How does a small protein grip a surface where oily side chains lie right beside charged ones? This site, on a GNAT superfamily N-acetyltransferase from Kribbella, mixes exposed hydrophobic residues with arginines across several strands and loops.

Target sequence: MTTTPPASGDRPPDGKSASAPIDLQVRNYDDPDAQLLVKALYAEQLDTYGFADSPDSEIVDDYGQPSGVLLVAYSPSGQPVGCGGYRTYDQVARVAEVRKMFVAPEYRGHGLGWQILRELEHRAVSHGARRILLETGALNYAAIRLYLASGYQAIPPYVPGRRETNRAFVKTL

Starting 64-residue minibinder: MTEKGKRIFKIYEEYYKEGKISEEQFEKSKDLLRPLDHVFDLFGDISEEEFEEILEEFEKEVNQ

Structure prediction before any mutation:
Amino acid sequence: MTTTPPASGDRPPDGKSASAPIDLQVRNYDDPDAQLLVKALYAEQLDTYGFADSPDSEIVDDYGQPSGVLLVAYSPSGQPVGCGGYRTYDQVARVAEVRKMFVAPEYRGHGLGWQILRELEHRAVSHGARRILLETGALNYAAIRLYLASGYQAIPPYVPGRRETNRAFVKTL
Amino acid sequence: MTEKGKRIFKIYEEYYKEGKISEEQFEKSKDLLRPLDHVFDLFGDISEEEFEEILEEFEKEVNQ
Repeated sequence: MTTTPPASGDRPPDGKSASAPIDLQVRNYDDPDAQLLVKALYAEQLDTYGFADSPDSEIVDDYGQPSGVLLVAYSPSGQPVGCGGYRTYDQVARVAEVRKMFVAPEYRGHGLGWQILRELEHRAVSHGARRILLETGALNYAAIRLYLASGYQAIPPYVPGRRETNRAFVKTL
Repeated sequence: MTEKGKRIFKIYEEYYKEGKISEEQFEKSKDLLRPLDHVFDLFGDISEEEFEEILEEFEKEVNQ
């Protein structure tokens, strides 16, 4: 059973629902659907900035529940169309780090990124996180607007060597 | 080191001098403090109440 995006709803049969919710599923980081999206993010970042973190540089267990998670969003046809995850950045201070946010270009502009981020925040809070931090590309204006609209505040980049290419954000939950 | 980081360091240094923790525990506290001090630097809104909770969790980790 798929959750249906905005074209029509399953119940009413006449499709009067303006949108069905996107179905967000937990996946292992090495799941083929997750890797499809992570590699698309990698390719986009590489094309935009001339470098990007390899998908293989991640530790799979960092995204294991409940101290982490990776979510994959599916279209009505079952195609993976977006993802996002968090890992525990510091257990003692209860800080989570959002990573791997990506929405396929064809599905942008419809609130999917916000939907993924909200779910990540809810799950992080349920695990006890008090704060979130993240970095995104300096040219990813849509992501920057998303984070600012979601109550994040800008800080200097925290990953070494990324001052010019990255923007960093924090939010107290 | 941030002010909060210095406060934790001083606590565990005194514990070590007083013989309340081993050298291994003191070295572990320094290893744990390094990333935590970075968190204190990144976030300016950690209250004294939250700092006390952080100290409790820090102690649990040192004692594992």

Every structure and binding verdict here comes from computation, not experiment. Each design makes swaps in the template, the best binder so far. Residues numbered up to 64 are the binder's, and all higher numbers are the target's.

## Design 1

Q: If the template acquires F43L+D45L+I54L, which way does predicted binding move?

A: Sharply downward, with no reliable placement on the target. In the template, loop residue F43 rests against V95, R131, L133 and V170. D45 forms a salt bridge and backbone hydrogen bond with R131 and hydrogen-bonds to T172, while I54 meets A93. An aromatic ring and a charge go together, so no single swap takes the blame.

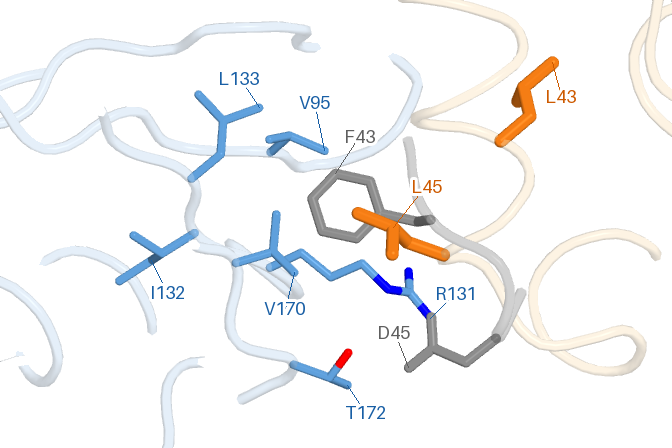
F43L and D45L overlaid on the template's pose near V95, R131, L133 and T172, with old side chains gray, new ones orange and target residues blue. The close-ups each come from a single predicted structure, whose polar contacts are dashed; a bond that most other predictions lack is treated as absent in the text.

## Design 2

Q: True or false: E53R strengthens predicted binding.

A: False; it gets weaker. E53, in helix 3, forms a salt bridge with the target's R130. Arginine puts a positive charge there instead, probably turning attraction into repulsion.

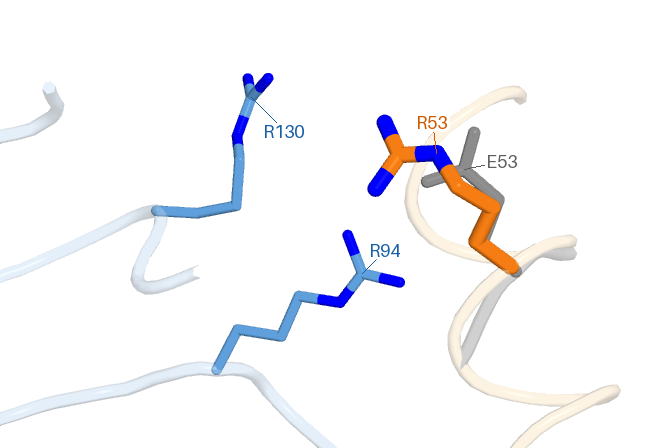
E53R with target R94 and R130.

## Design 3

Q: Briefly: L36I and predicted binding?

A: No real effect. In helix 2, leucine contacts V92 and A93, whereas isoleucine keeps only V92. Small gains and losses elsewhere may cancel out.

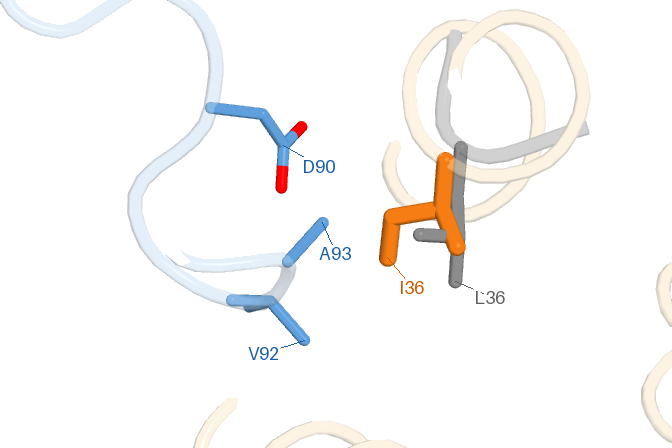
L36I with target D90, V92 and A93.

## Design 4

Q: Could you say whether D31N is a favourable change?

A: It is predicted to be neutral. Neither side chain at this helix 2 position makes lasting contact with the target, which may be why the charge is dispensable.

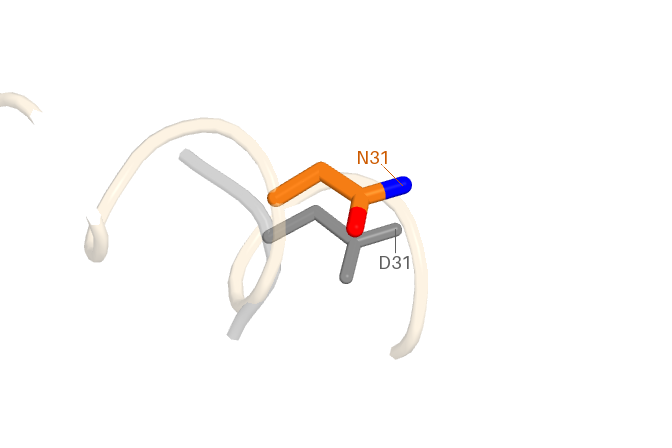
D31N, with no target residue near enough to draw.

## Design 5

Q: Suppose the template gains E61K. Where does binding go?

A: Upward in the prediction, and this becomes the template. At this helix 3 position, lysine keeps glutamate's hydrogen bond to Q91 and also lies against that residue, plausibly helped by its longer carbon chain. The binder's H38 gains contact with Y89 too.

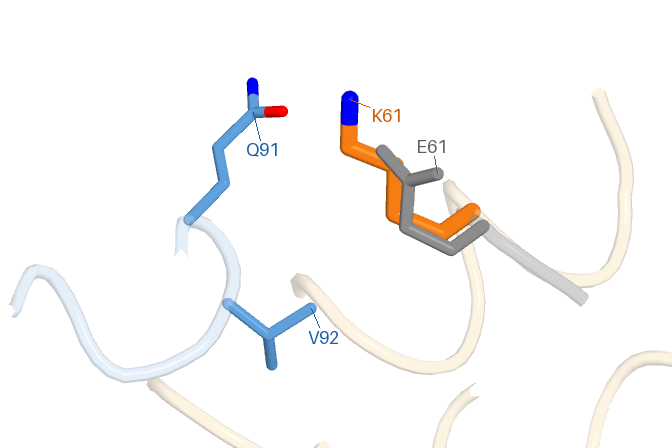
E61K with target Q91 and V92.

## Design 6

Q: True or false: D45I improves modelled binding.

A: False; it is essentially unchanged. Isoleucine gives up the loop's salt bridge and hydrogen bonds to R131 and T172, and only grazes R131. L42 settles against Y158, but other contacts fade, so the tolerance is not clearly explained.

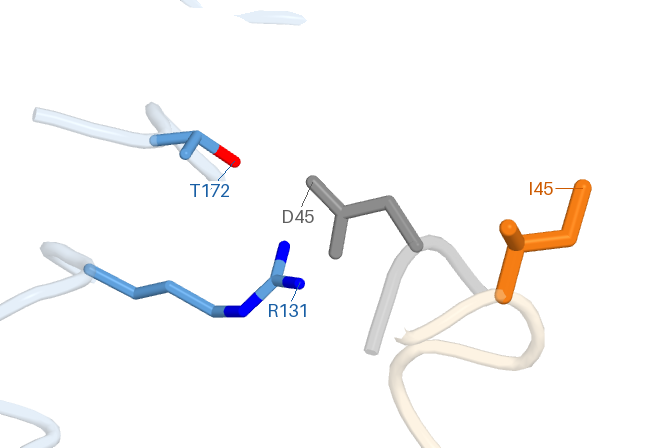
D45I with target R131 and T172.

## Design 7

Q: In short, what does L42E do to predicted binding?

A: It impairs it severely, leaving no dependable bound arrangement. L42, in helix 2, lightly brushes Y89, L133, I155 and Y158. A carboxylate in that largely nonpolar patch would probably shed water without finding a countercharge.

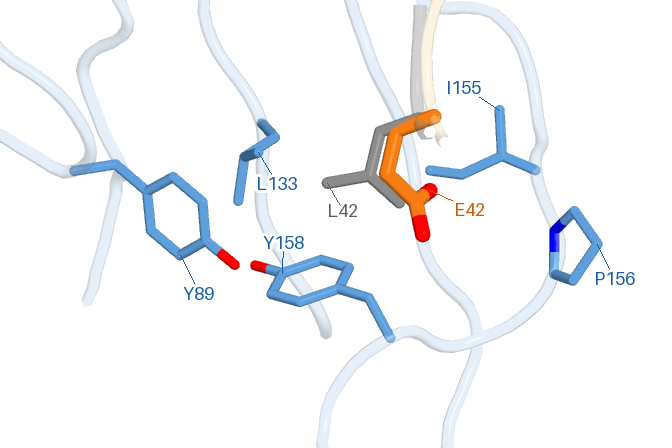
L42E overlaid on the template's pose near target Y89, L133, I155 and Y158.

## Design 8

Q: May I ask whether F58L is favourable?

A: It is computed to be neither helpful nor harmful. The ring in helix 3 leans on V92, which leucine scarcely reaches, so that contact seems to contribute little.

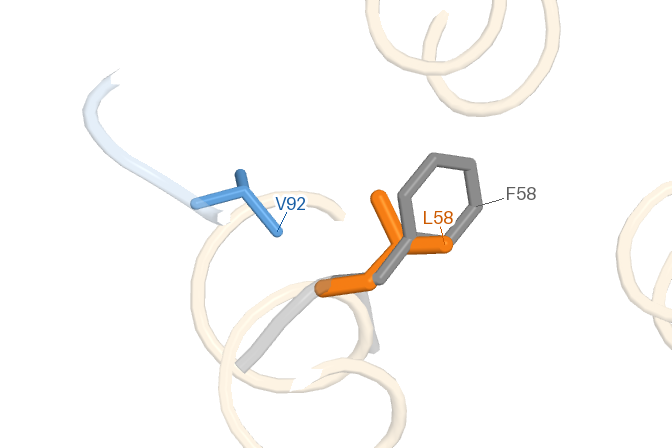
F58L with target V92.

## Design 9

Q: If the template takes on P35A, which way does predicted binding shift?

A: Steeply downward, and the binder's position becomes uncertain. P35 only skims D90, so contacts do not explain this. Proline's rigid backbone may help shape helix 2.

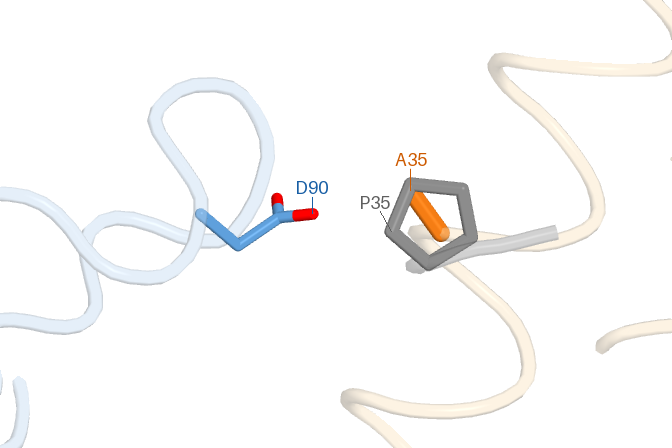
P35A overlaid on the template's pose near target D90.

## Design 10

Q: True or false: D45Q+I46D+E50Q strengthens predicted binding.

A: False; it weakens. D46 gains a salt bridge to R131, as does E57 to R94. However, Q45 drops the bonds to R131 and T172, and Q50 loses the salt bridges to R130 and R131. Since position 45 tolerates isoleucine, neutralising E50 is a likely cause, though these swaps are not separated.

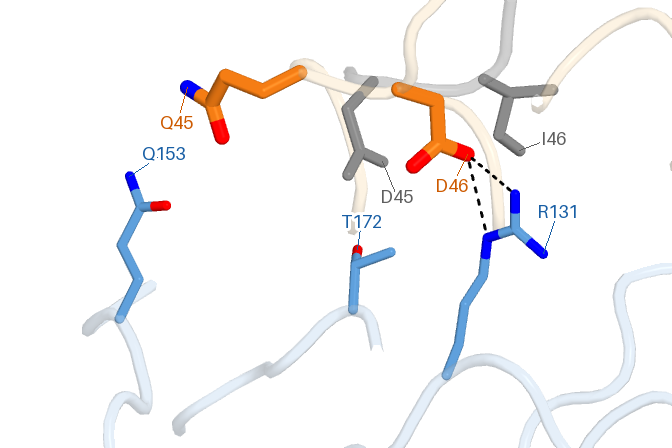
D45Q and I46D with target R131, Q153 and T172.

## Design 11

Q: Briefly: E50R and modelled binding?

A: It suffers badly, and no trustworthy complex emerges. E50, in helix 3, pairs with both R130 and R131. Arginine would remove those attractions and probably repel both.

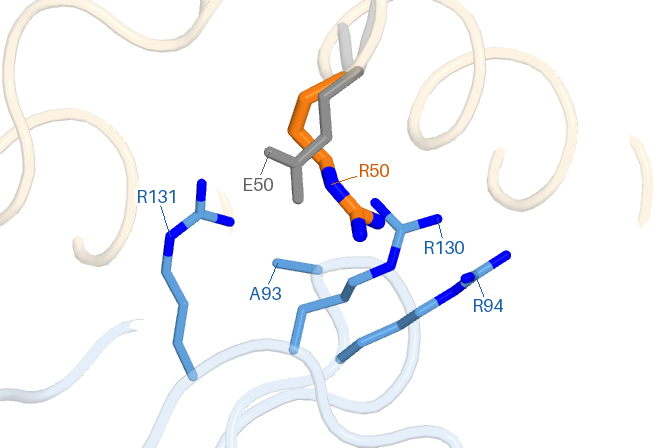
E50R overlaid on the template's pose near target R94, R130 and R131.

## Design 12

Q: Would you call L42F a favourable change?

A: Yes, it is predicted to be favourable, and it becomes the template. Where leucine only brushes Y89, L133, I155 and Y158, phenylalanine sits firmly against them all, although H38 loses its hold on Y89. The larger ring appears to fill this hydrophobic, partly aromatic patch better.

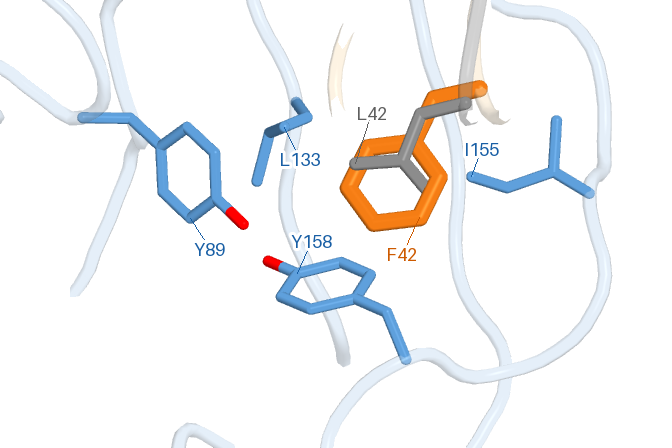
L42F with target Y89, L133, I155 and Y158.

## Design 13

Q: Imagine the template with F42P+E50Y+I54L. Where does predicted binding head?

A: Far downward, without a credible docking. The swaps remove the ring at 42, take away E50's charge and reshape the side chain facing A93. Proline may also disrupt helix 2, but the individual effects cannot be untangled.

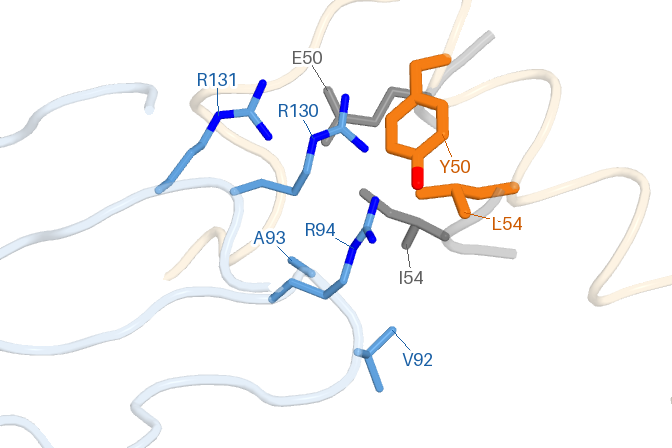
E50Y and I54L overlaid on the template's pose near target A93, R130 and R131.

## Design 14

Q: True or false: F43L alone strengthens computed binding.

A: False; it gets much weaker. Leucine keeps R131 but loses V95, L133 and V170. V39 also leaves V95, and D45 loses its bonds to R131. The ring seems both to cover the target's strands and to position its own neighbours.

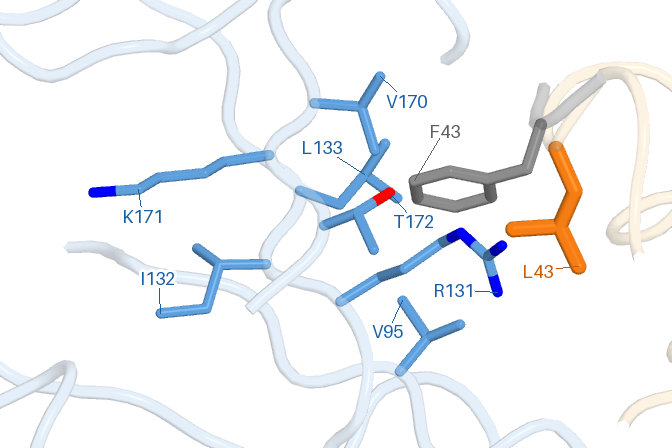
F43L with target V95, R131, L133 and V170.

## Design 15

Q: V39F and predicted binding?

A: It falls greatly, and the binder finds no convincing seat. V39, in helix 2, nestles among Y89, D90, A93 and V95. A ring is probably too bulky for that space.

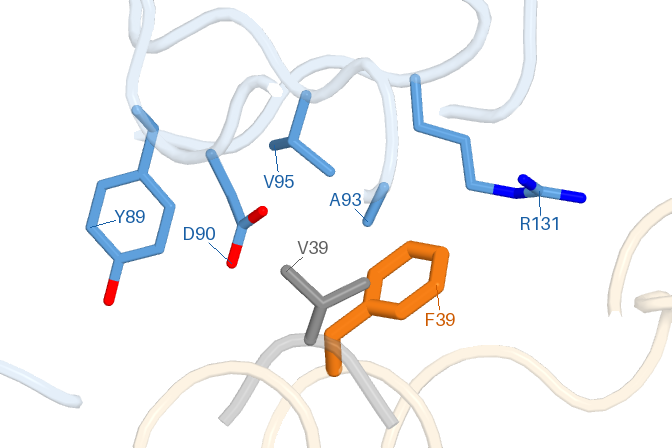
V39F with target Y89, D90, A93 and V95.

## Design 16

Q: Could you tell me whether L36F+F43I+E50Y is favourable?

A: No, it is predicted to be strongly unfavourable, with no reliable bound structure. It adds bulk beside V92, removes F43's ring and takes the acid away from R130 and R131. The last two echo earlier losses, but L36F cannot be judged separately.

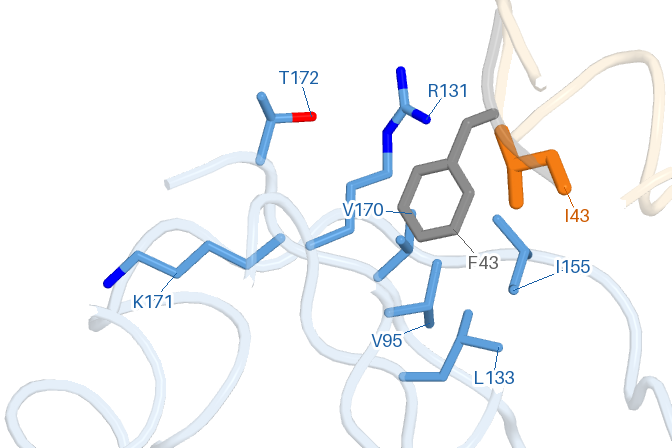
F43I with target V95, R131, L133 and V170.

## Design 17

Q: If the template acquires F43T, which way does modelled binding move?

A: Downward. Like leucine, threonine retains only R131 from the ring's contacts, and D45's backbone hydrogen bond disappears. Lost coverage of the strands plausibly explains both results, but the contacts do not settle why threonine costs less.

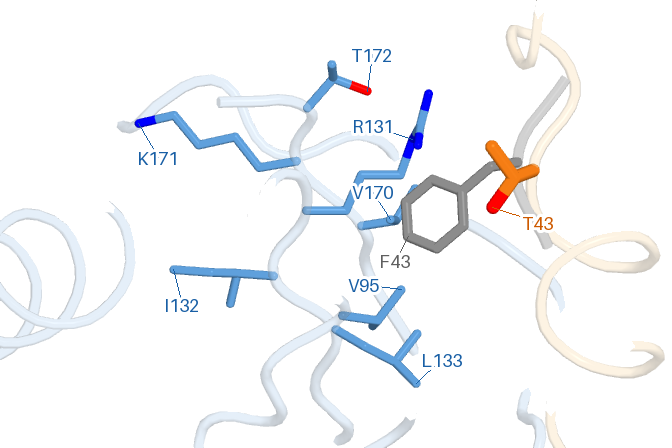
F43T with target V95, R131, L133 and V170.

## Design 18

Q: True or false: K28R+G44D+F58I strengthens predicted binding.

A: True; it improves, and all three swaps are kept. Positions 28 in helix 2 and 44 in the loop make no persistent target contact before or after, and I58 only grazes V92, where the ring rested. K61 shifts its packing from Q91 to V92, and I46 leaves R131. These contacts do not explain the gain, and no one swap can claim it.

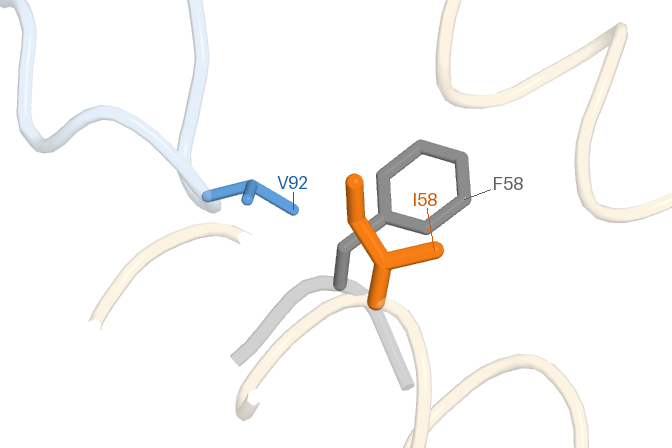
F58I with target V92.

## What the target wants

The best design overall carries K28R+L42F+G44D+F58I+E61K. It is predicted to bind far better than the starting design, with a confidently modelled interface.

Final sequence: MTEKGKRIFKIYEEYYKEGKISEEQFERSKDLLRPLDHVFDFFDDISEEEFEEILEEIEKKVNQ

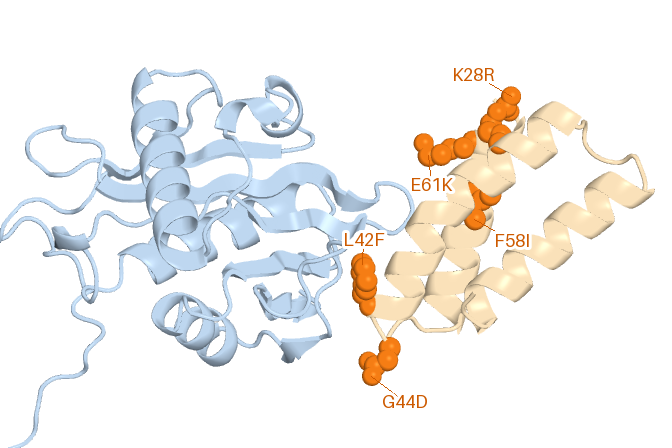
The final complex, with the target pale blue, the binder pale orange and side chains that differ from the start as orange spheres.

The predictions favor a closely fitted hydrophobic centre. That means phenylalanine at binder position 42 against the target's Y89, L133, I155 and Y158, another at 43 over V95, R131, L133 and V170, and a compact valine at 39. Aliphatic side chains at 36 and 54 cover V92 and A93.

Around that centre, they favor acids at 50 and 53 facing the target's R130 and R131, and lysine at 61 beside Q91 and V92. Positions 31, 45 and 58 appear more forgiving, even though D45 makes polar bonds. They disfavor an acid at 42, smaller side chains at 43, a ring at 39, positive charge at 50 or 53, and alanine in place of P35.